The target was the DUF7448 domain-containing protein from Corynebacterium, possibly a single domain of it.

Target sequence: MSIQETLTKHLIGRRITTVDGGTLTLDDGTTLRLYESTYACCAGASGEWKILDPDRLEAAITHVEFESDGYKDFYTRVTTCRITILHKQNPIALGDGHAHSGNDGSYFSALSLEITVDGTIVHDEEVISA

Starting nanobody (VHH), numbered sequentially along the chain: EVQLVESGGGLVRAGGSLRLSCAASLRGYNIDKASMGWFRQDPGKEREFVAAIIWKIGYTSYPDSVKGRFTISKDNARNAVYLQMNNLKPEDTAVYYCAVEPEEEGSDEWTDYWGQGTQVTVSS

Predicted starting complex, target first:
């Protein structure tokens, strides 16, 4: 199951109640947590959720989009991702993540998505790595 | 065609600050995938990485030697990057070079371009 399909399965029809750093909480108590699942040495990964329109959190989620891309600078490699949560055509929240490979690109890291329903982890897989 | 023009170097006492500027012209290259940065070099020593920024996403990188003291930033309207150098130490004395790594269309190879350098001297 793709990350797009997993997000759709758990988000569509739900409403966002809170965000706290990398953890998004839905109206049924489901949580979606972006977290650094693996790293070596000087590499690292991070994810966070952001509410774009706090006055519209009562709107049910109707669409979700996932995208990722890779970049390089003189020092490291970086992979980014963005999860866009929408009501109809209006973005209401973002999940942003990044992973970098440390000094000179010699190390690796991964950002994973953990979904917990009723206290049980039902999904825990890598979304990006560098 | 790539042209890089550095400015802002000079003489400053230890503990002082300087701001370096680099204006770039990147004709024929995709600036969205470019990274820009700063390196420094003393005579007889190897060039040292100082700071980088990935243009599109604003991701910044620093080695431990300058982290917390130096800040790279960009100005999209001017195609410029800046290096704010605070709490300068005599060890920061060097020629500072602006650099760009544009991503050429249809090429997997990275190409680095450099400016002529600007001298920074930190006296005790």
């Amino acid at each position: 199951m793709s990350i797009q399909e997993t997000l759709t399965k758990h988000l569509i029809g739900r409403r966002i109640t809170t965000v706290d750093g990398g953890t998004l909480t839905l109206d049924d108590g489901t949580t979606l947590r972006l977290y650094e699942s693996t790293y070596a040495c000087c590499a690292g990964a991070s994810g966070e959720w952001k509410i774009l329109d706090p006055d519209r959190l009562e709107a049910a989620i109707t669409h979700v989009e996932f995208e990722s891309d890779g970049y390089k600078d003189f020092y490291t490699r970086v992979t980014t991702c963005r999860i866009t949560i929408l009501h109809k055509q209006n973005p209401i929240a973002l999940g942003d993540g990044h992973a970098h490979s440390g000094n000179d690109g010699s190390y690796f890291s991964a950002l994973s998505l953990e979904i917990t329903v009723d206290g049980t982890i039902v999904h825990d897989e890598e979304v990006i790595s560098a | 065609e790539v042209q890089l023009v550095e400015s802002g170097g000079g003489l400053v006492r230890a503990g002082g600050s300087l701001r370096l500027s680099c204006a770039a012209s990147l004709r024929g290259y995709n600036i969205d995938k470019a990274s820009m940065g700063w390196f420094r070099q003393d005579p007889g020593k190897e060039r040292e990485f100082v700071a980088a920024i990935i243009w599109k996403i604003g991701y910044t990188s620093y080695p431990d030697s300058v982290k917390g003291r130096f800040t790279i930033s960009k100005d999209n309207a001017r195609n410029a990057v800046y290096l704010q150098m605070n709490n300068l130490k005599p060890e920061d004395t060097a020629v500072y070079y602006c650099a760009v790594e544009p991503e050429e269309e249809g090429s997997d190879e990275w190409t680095d371009y450099w400016g002529q350098g600007t001298q920074v001297t930190v006296s005790s």

All structures and binding effects described here were computed, not measured.

## Mutant 1

A quick pass on G37->V/Y59->F predicted much weaker binding. In the binder, G37 of CDR1 had grazed target F74, while Y59 of CDR2 lay against target T76, V78 and H100. The mutant could not be placed reliably on the target. Valine may have crowded a spot where glycine left room, or the tyrosine hydroxyl may have mattered. The starting design remained the parent sequence.

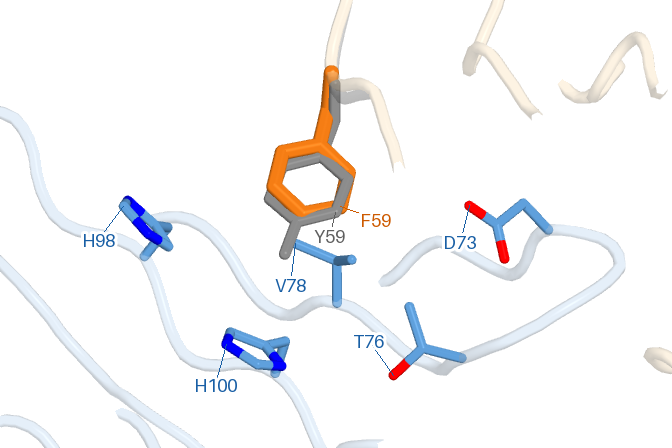
Y59->F overlaid on the parent's pose near target T76, V78 and H100, with the old side chain gray, the new one orange and target residues blue. Only one of the repeated predictions is pictured each time, with dashes for its possible hydrogen bonds; a bond that most other predictions lack is treated as absent in the text.

## Mutant 2

If the binder took on K33->R/Y59->R/E101->L/W110->Y, its engagement with the target was expected to be severely impaired. Binder K33 in CDR1 had formed a salt bridge with target D69, and in CDR3, E101 had rested on target F74 and W110 on target K72. No dependable pose emerged, and the mutant was dropped. Replacing the ring at 59 with a flexible, charged chain was one plausible cause among the four swaps.

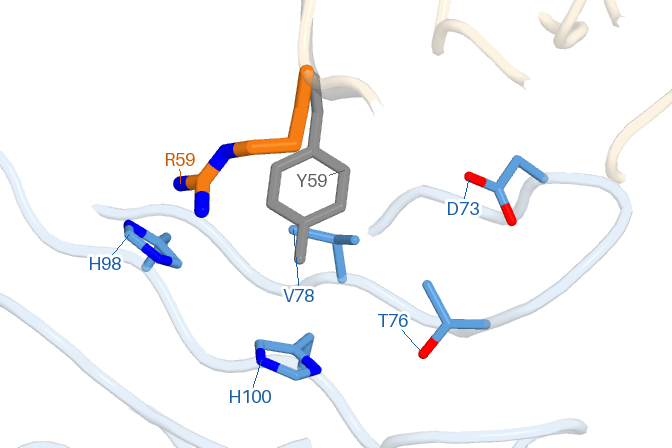
Y59->R overlaid on the parent's pose, beside target T76, V78, H98 and H100.

## Mutant 3

The summary for A52->P/I54->V was a large predicted setback. Both positions lay in CDR2, where A52 met target D73 and F74, and I54 spanned target Y71, K72, D73 and V78. The model found no convincing way to dock the mutant, which was set aside. Proline restricts the backbone and valine is a carbon shorter than isoleucine, so either could have disturbed this close fit.

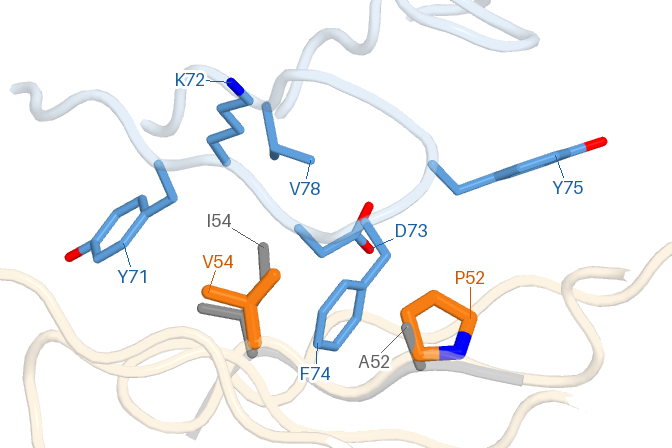
A52->P/I54->V overlaid on the parent's pose, with target Y71 through Y75 and V78.

## Mutant 4

The I54->V/S61->N mutant was a drop, predicted to bind far worse. Binder S61 in CDR2 had hydrogen-bonded to target D73 and nestled against target Y75. Asparagine can also donate a hydrogen bond, but its longer side chain may have misplaced the donor. The pose was too uncertain to check this, and the shortened residue 54 was again a suspect.

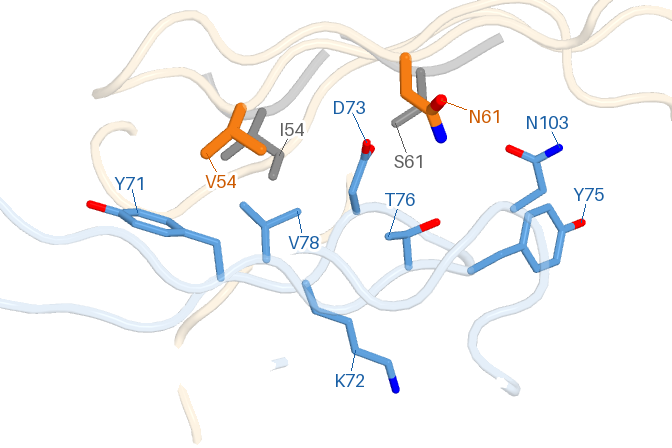
I54->V/S61->N near target Y71, D73, Y75 and V78.

## Mutant 5

With S61->F/D112->L, predicted binding weakened sharply. Phenylalanine at binder position 61 could not supply serine's hydrogen bond to target D73 and needed much more space. Leucine might have seemed a good neighbor for target F74, which D112 of CDR3 had touched, but no trustworthy complex was obtained to show it. The parent sequence stood.

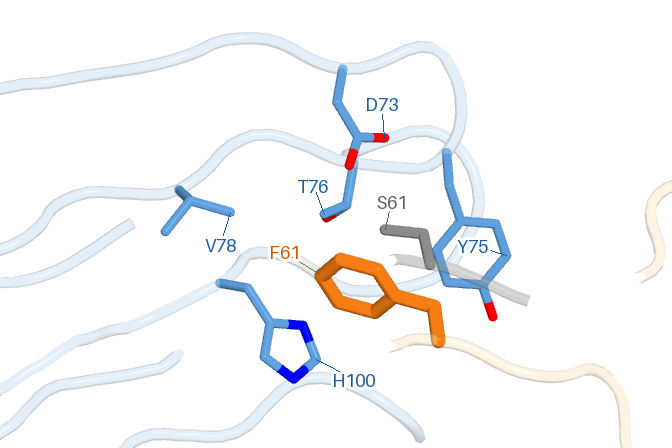
S61->F beside target D73, Y75 and T76.

## Mutant 6

A quick pass on K33->R/W110->Y predicted better binding. Binder R33 did what lysine had done: it paired with target D69, hydrogen-bonded to the backbone of target G70 and leaned on target Y71. Y110 lacked the steady contact that tryptophan had made with target K72, so the contacts did not explain the gain. This became the parent sequence. Both swaps had appeared in mutant 2, which pointed to Y59->R or E101->L as the trouble there.

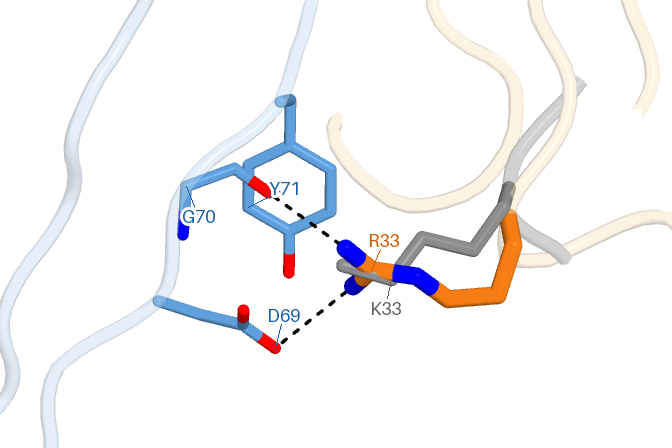
K33->R with target D69, G70 and Y71.

## Mutant 7

If the binder took on S35->G/S61->G/G106->I/S107->R, its modelled engagement was greatly impaired. Binder S35 in CDR1 and S61 had both touched target D73, and glycine removed their side chains. G106 and S107 in CDR3 had only skimmed target K72, so the swaps there put bulk and positive charge near a lysine. Any of these might have explained why the pose became unreliable, and none was kept.

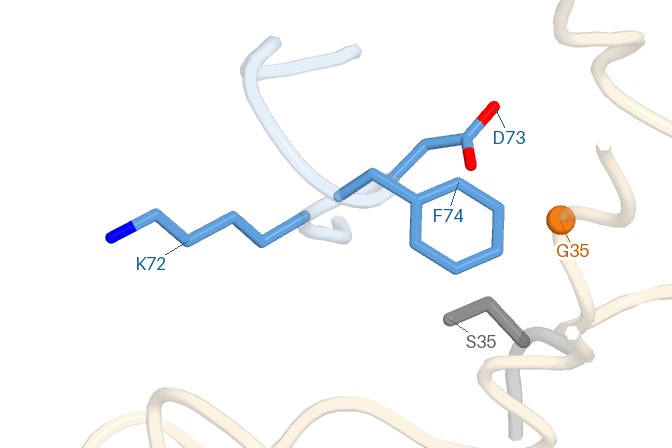
S35->G near target K72, D73 and F74.

## Mutant 8

The summary for R33->K/Y59->W was a predicted improvement. The restored binder K33 kept the same target partners as arginine. Binder Y59 had by now been touching only target V78 and H100, and tryptophan held these while also reaching target H98. The broader ring probably covered this strand surface better, although the swap was not tested alone. The mutant became the parent sequence.

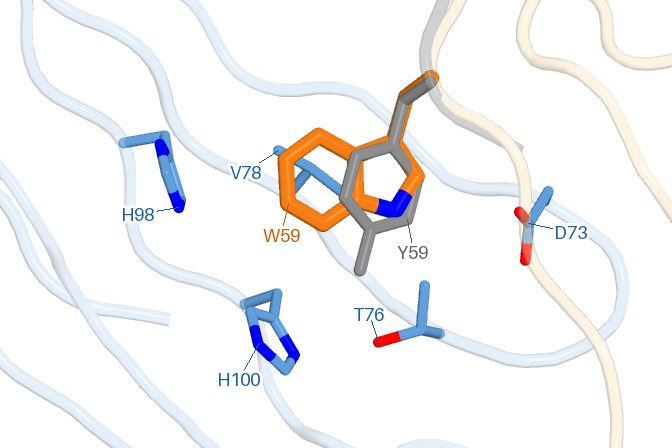
Y59->W beside target V78, H98 and H100.

## Mutant 9

The V100->Y/T111->I mutant was a drop, expected to bind worse. Both swaps were in CDR3. Binder position 100 only brushed target F74 as either valine or tyrosine, and position 111 had no lasting target contact before or after. The contacts offered no reason for the decline.

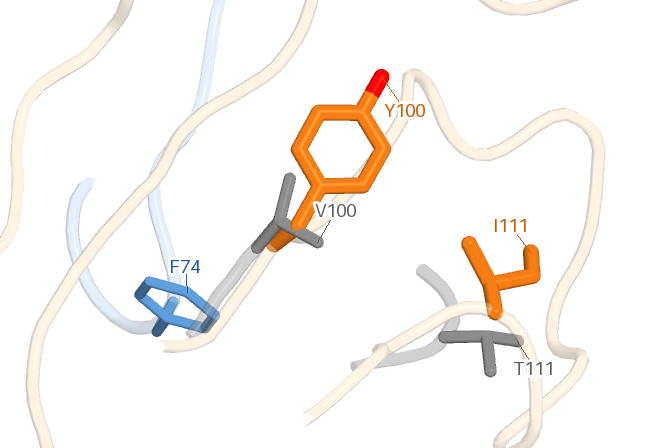
V100->Y/T111->I, shown with target F74.

## Mutant 10

With M36->F/V100->Y/P102->V/E103->Q, predicted binding improved. Binder positions 36 in CDR1 and 100 stayed in marginal contact with target F74, while 102 and 103 in CDR3 still made no steady contact. The benefit may have been indirect, through the binder's own packing or loop shape. V100->Y had now appeared in both a loss and a gain, so its own effect was unresolved. All four swaps entered the parent sequence.

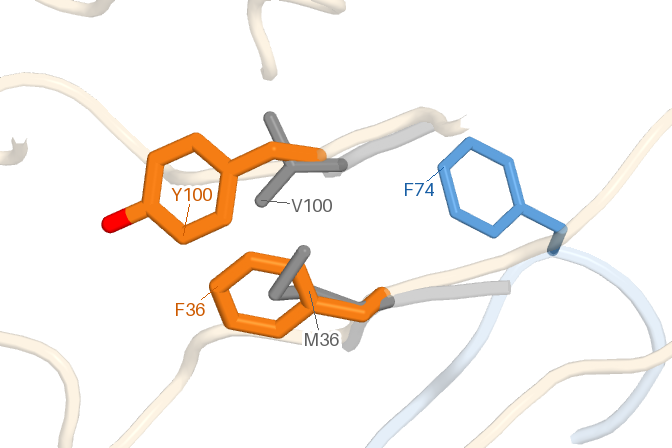
M36->F/V100->Y, shown with target F74.

## Mutant 11

A quick pass on G37->L/W59->M predicted a steep loss of binding. Methionine kept binder position 59 hydrophobic but gave up the flat ring that had covered target V78, H98 and H100. Leucine at 37 added bulk near target F74, as valine had in mutant 1. Either could have left the complex so poorly defined, and the parent sequence was retained.

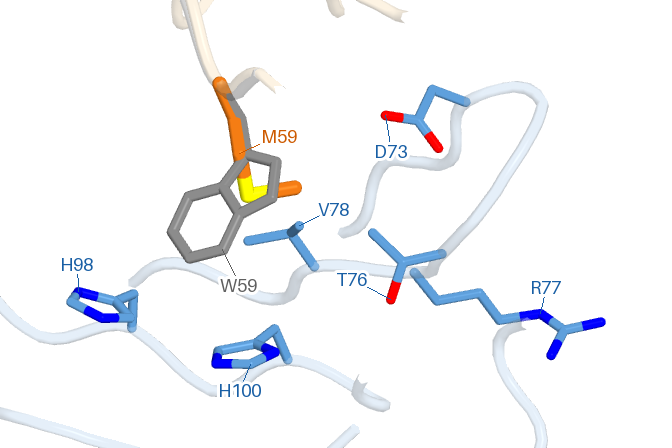
W59->M overlaid on the parent's pose, near target V78, H98 and H100.

## Mutant 12

If the binder took on G37->K/S61->G, its engagement was expected to suffer badly. Lysine introduced a long, charged chain near the ring of target F74, and glycine removed the hydroxyl available to target D73. Both seemed poor matches for this target loop, but without a credible pose their effects could not be separated. Neither was carried forward.

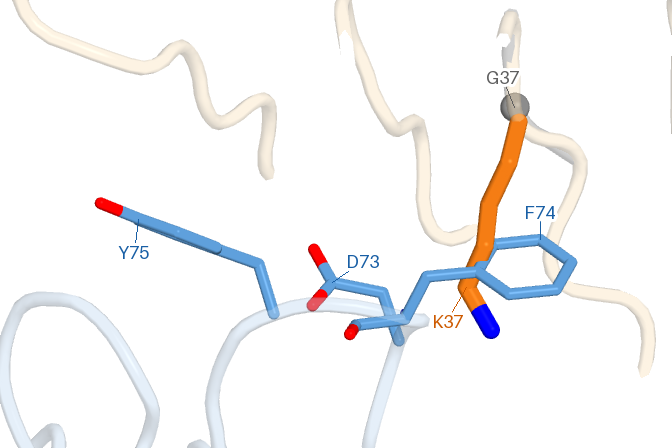
G37->K overlaid on the parent's pose, by target D73, F74 and Y75.

## Mutant 13

The summary for K33->P/W59->D was a major predicted setback. Proline at binder position 33 had no charge to pair with target D69 and no donor for the backbone of target G70. Aspartate at 59 put a small, charged group where a broad ring had met target V78, H98 and H100. Losing both anchors plausibly explained the lack of a settled pose, and the mutant was discarded.

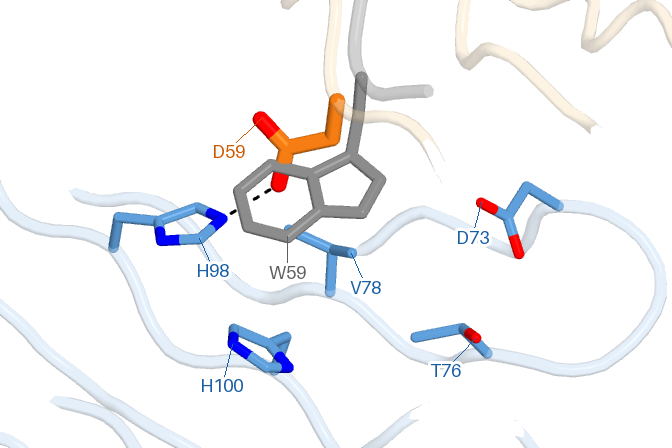
W59->D near target V78, H98 and H100.

## Mutant 14

The S35->T/A52->N/S61->R/E101->Y mutant was a drop, modelled to bind far worse, with no reliable placement. The small binder residues S35, A52 and S61 had all touched target D73, and enlarging them together may have overfilled the site, even though arginine can pair with aspartate. Tyrosine at 101 also gave up a salt bridge that binder E101 made with target K72 in the current parent sequence.

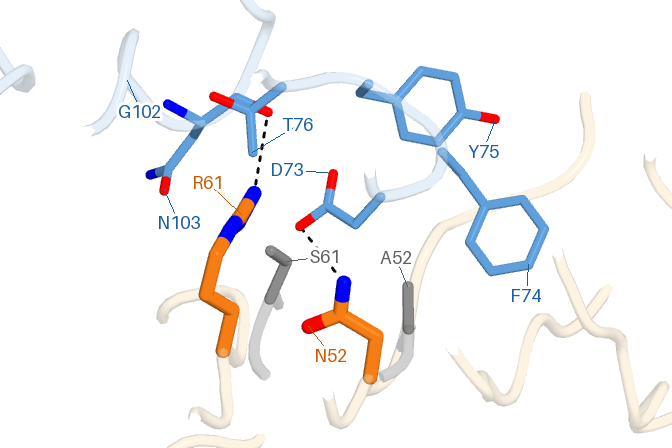
S61->R/A52->N around target D73, F74, Y75 and T76.

## Mutant 15

With D32->Q/G37->R/I54->F/S61->G, predicted binding fell steeply. Binder D32 in CDR1 had only glanced off target Y71. The other swaps put charge and bulk near target F74, set a rigid ring where isoleucine had fitted among target Y71, K72, D73 and V78, and removed the serine that bonded to D73. The pose was uncertain, no single swap could be blamed, and the parent sequence stayed.

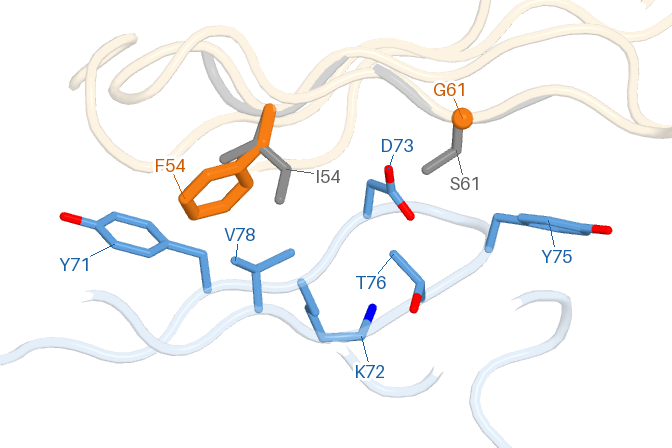
I54->F/S61->G overlaid on the parent's pose, among target Y71, K72, D73, Y75 and V78.

## Mutant 16

A quick pass on F36->Y/G37->Y/I57->M/E101->R predicted far poorer binding. Arginine at binder position 101 reversed the charge facing target K72, and tyrosine at 37 may have crowded target F74. Binder I57 in CDR2 had lain against target Y71 and V78, while F36 was only peripheral. No well-supported complex resulted to distinguish these effects, and the swaps were dropped.

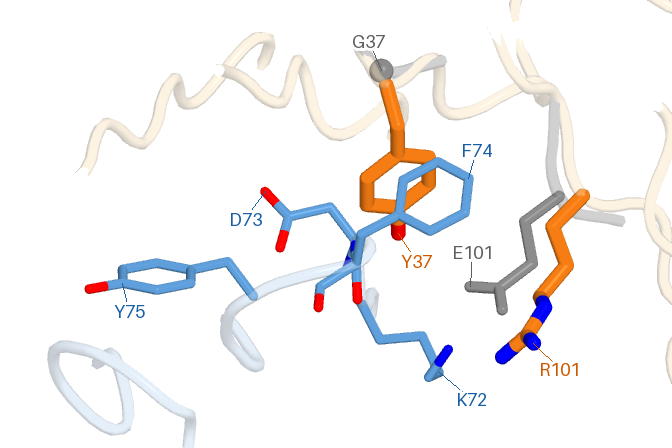
E101->R/G37->Y overlaid on the parent's pose, next to target K72, D73, F74 and Y75.

## Mutant 17

If the binder took on F36->L/W59->Y/Y100->V/E101->L, its engagement was expected to be impaired. Binder Y59 kept target V78 and H100 but no longer reached H98. L101 touched target K72, D73 and F74 without the salt bridge, and binder I54 lost contact with K72. Positions 36 and 100 still just brushed target F74. The smaller ring and missing charge pair were plausible causes, and the parent sequence was kept.

Because E101->L still allowed a pose here, Y59->R became the stronger suspect in mutant 2, although the backgrounds differed.

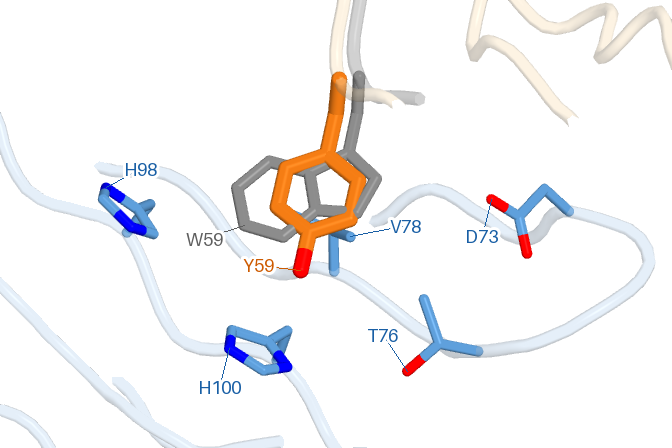
W59->Y beside target V78, H98 and H100.

## The final design

The best design was mutant 10, predicted to bind far better than the start, with a confidently modelled interface. It carried M36->F/Y59->W/V100->Y/P102->V/E103->Q/W110->Y. In this complex, binder Y110 did rest against target K72.

Final sequence: EVQLVESGGGLVRAGGSLRLSCAASLRGYNIDKASFGWFRQDPGKEREFVAAIIWKIGWTSYPDSVKGRFTISKDNARNAVYLQMNNLKPEDTAVYYCAYEVQEEGSDEYTDYWGQGTQVTVSS

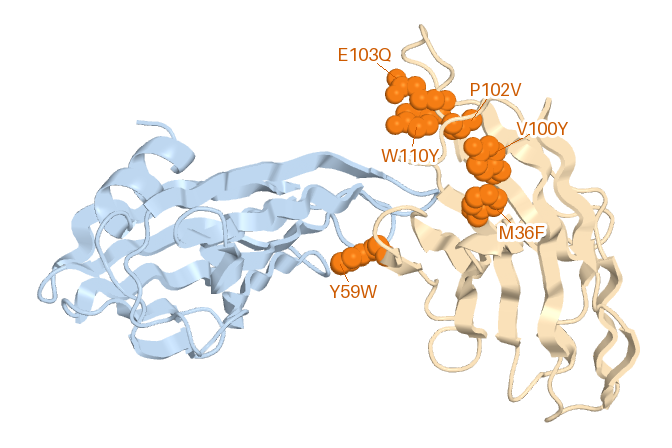
The whole final complex, with the target pale blue, the binder pale orange and side chains that differ from the start as orange spheres.

## What the predictions favored

The predictions favored a close fit around the target loop from D73 to Y75. Target F74 was met by binder framework residues F39 and F49, together with A99 and E101, and target D73 by the small S35, A52 and S61. Every mutant that replaced G37 or the hydrogen-bonding S61 fared far worse in the models, though always alongside other swaps.

On the target strands, the models favored a broad aromatic at binder position 59, with tryptophan covering target V78, H98 and H100. The branched hydrophobic I54 and I57 met target Y71 and V78, and neither smaller nor larger residues at 54 appeared in an improved design. Complementary charges completed the site: lysine or arginine at binder 33 for target D69, and glutamate at 101 for target K72.

The changes to avoid, as far as these combined swaps could show, were adding a side chain at binder 37, enlarging or removing the small side chains around target D73, losing the ring at 59, placing proline at 33 or 52, and giving up either charge pair. Positions with little target contact also shifted the predictions in both directions, so they were worth exploring with the central contacts left intact.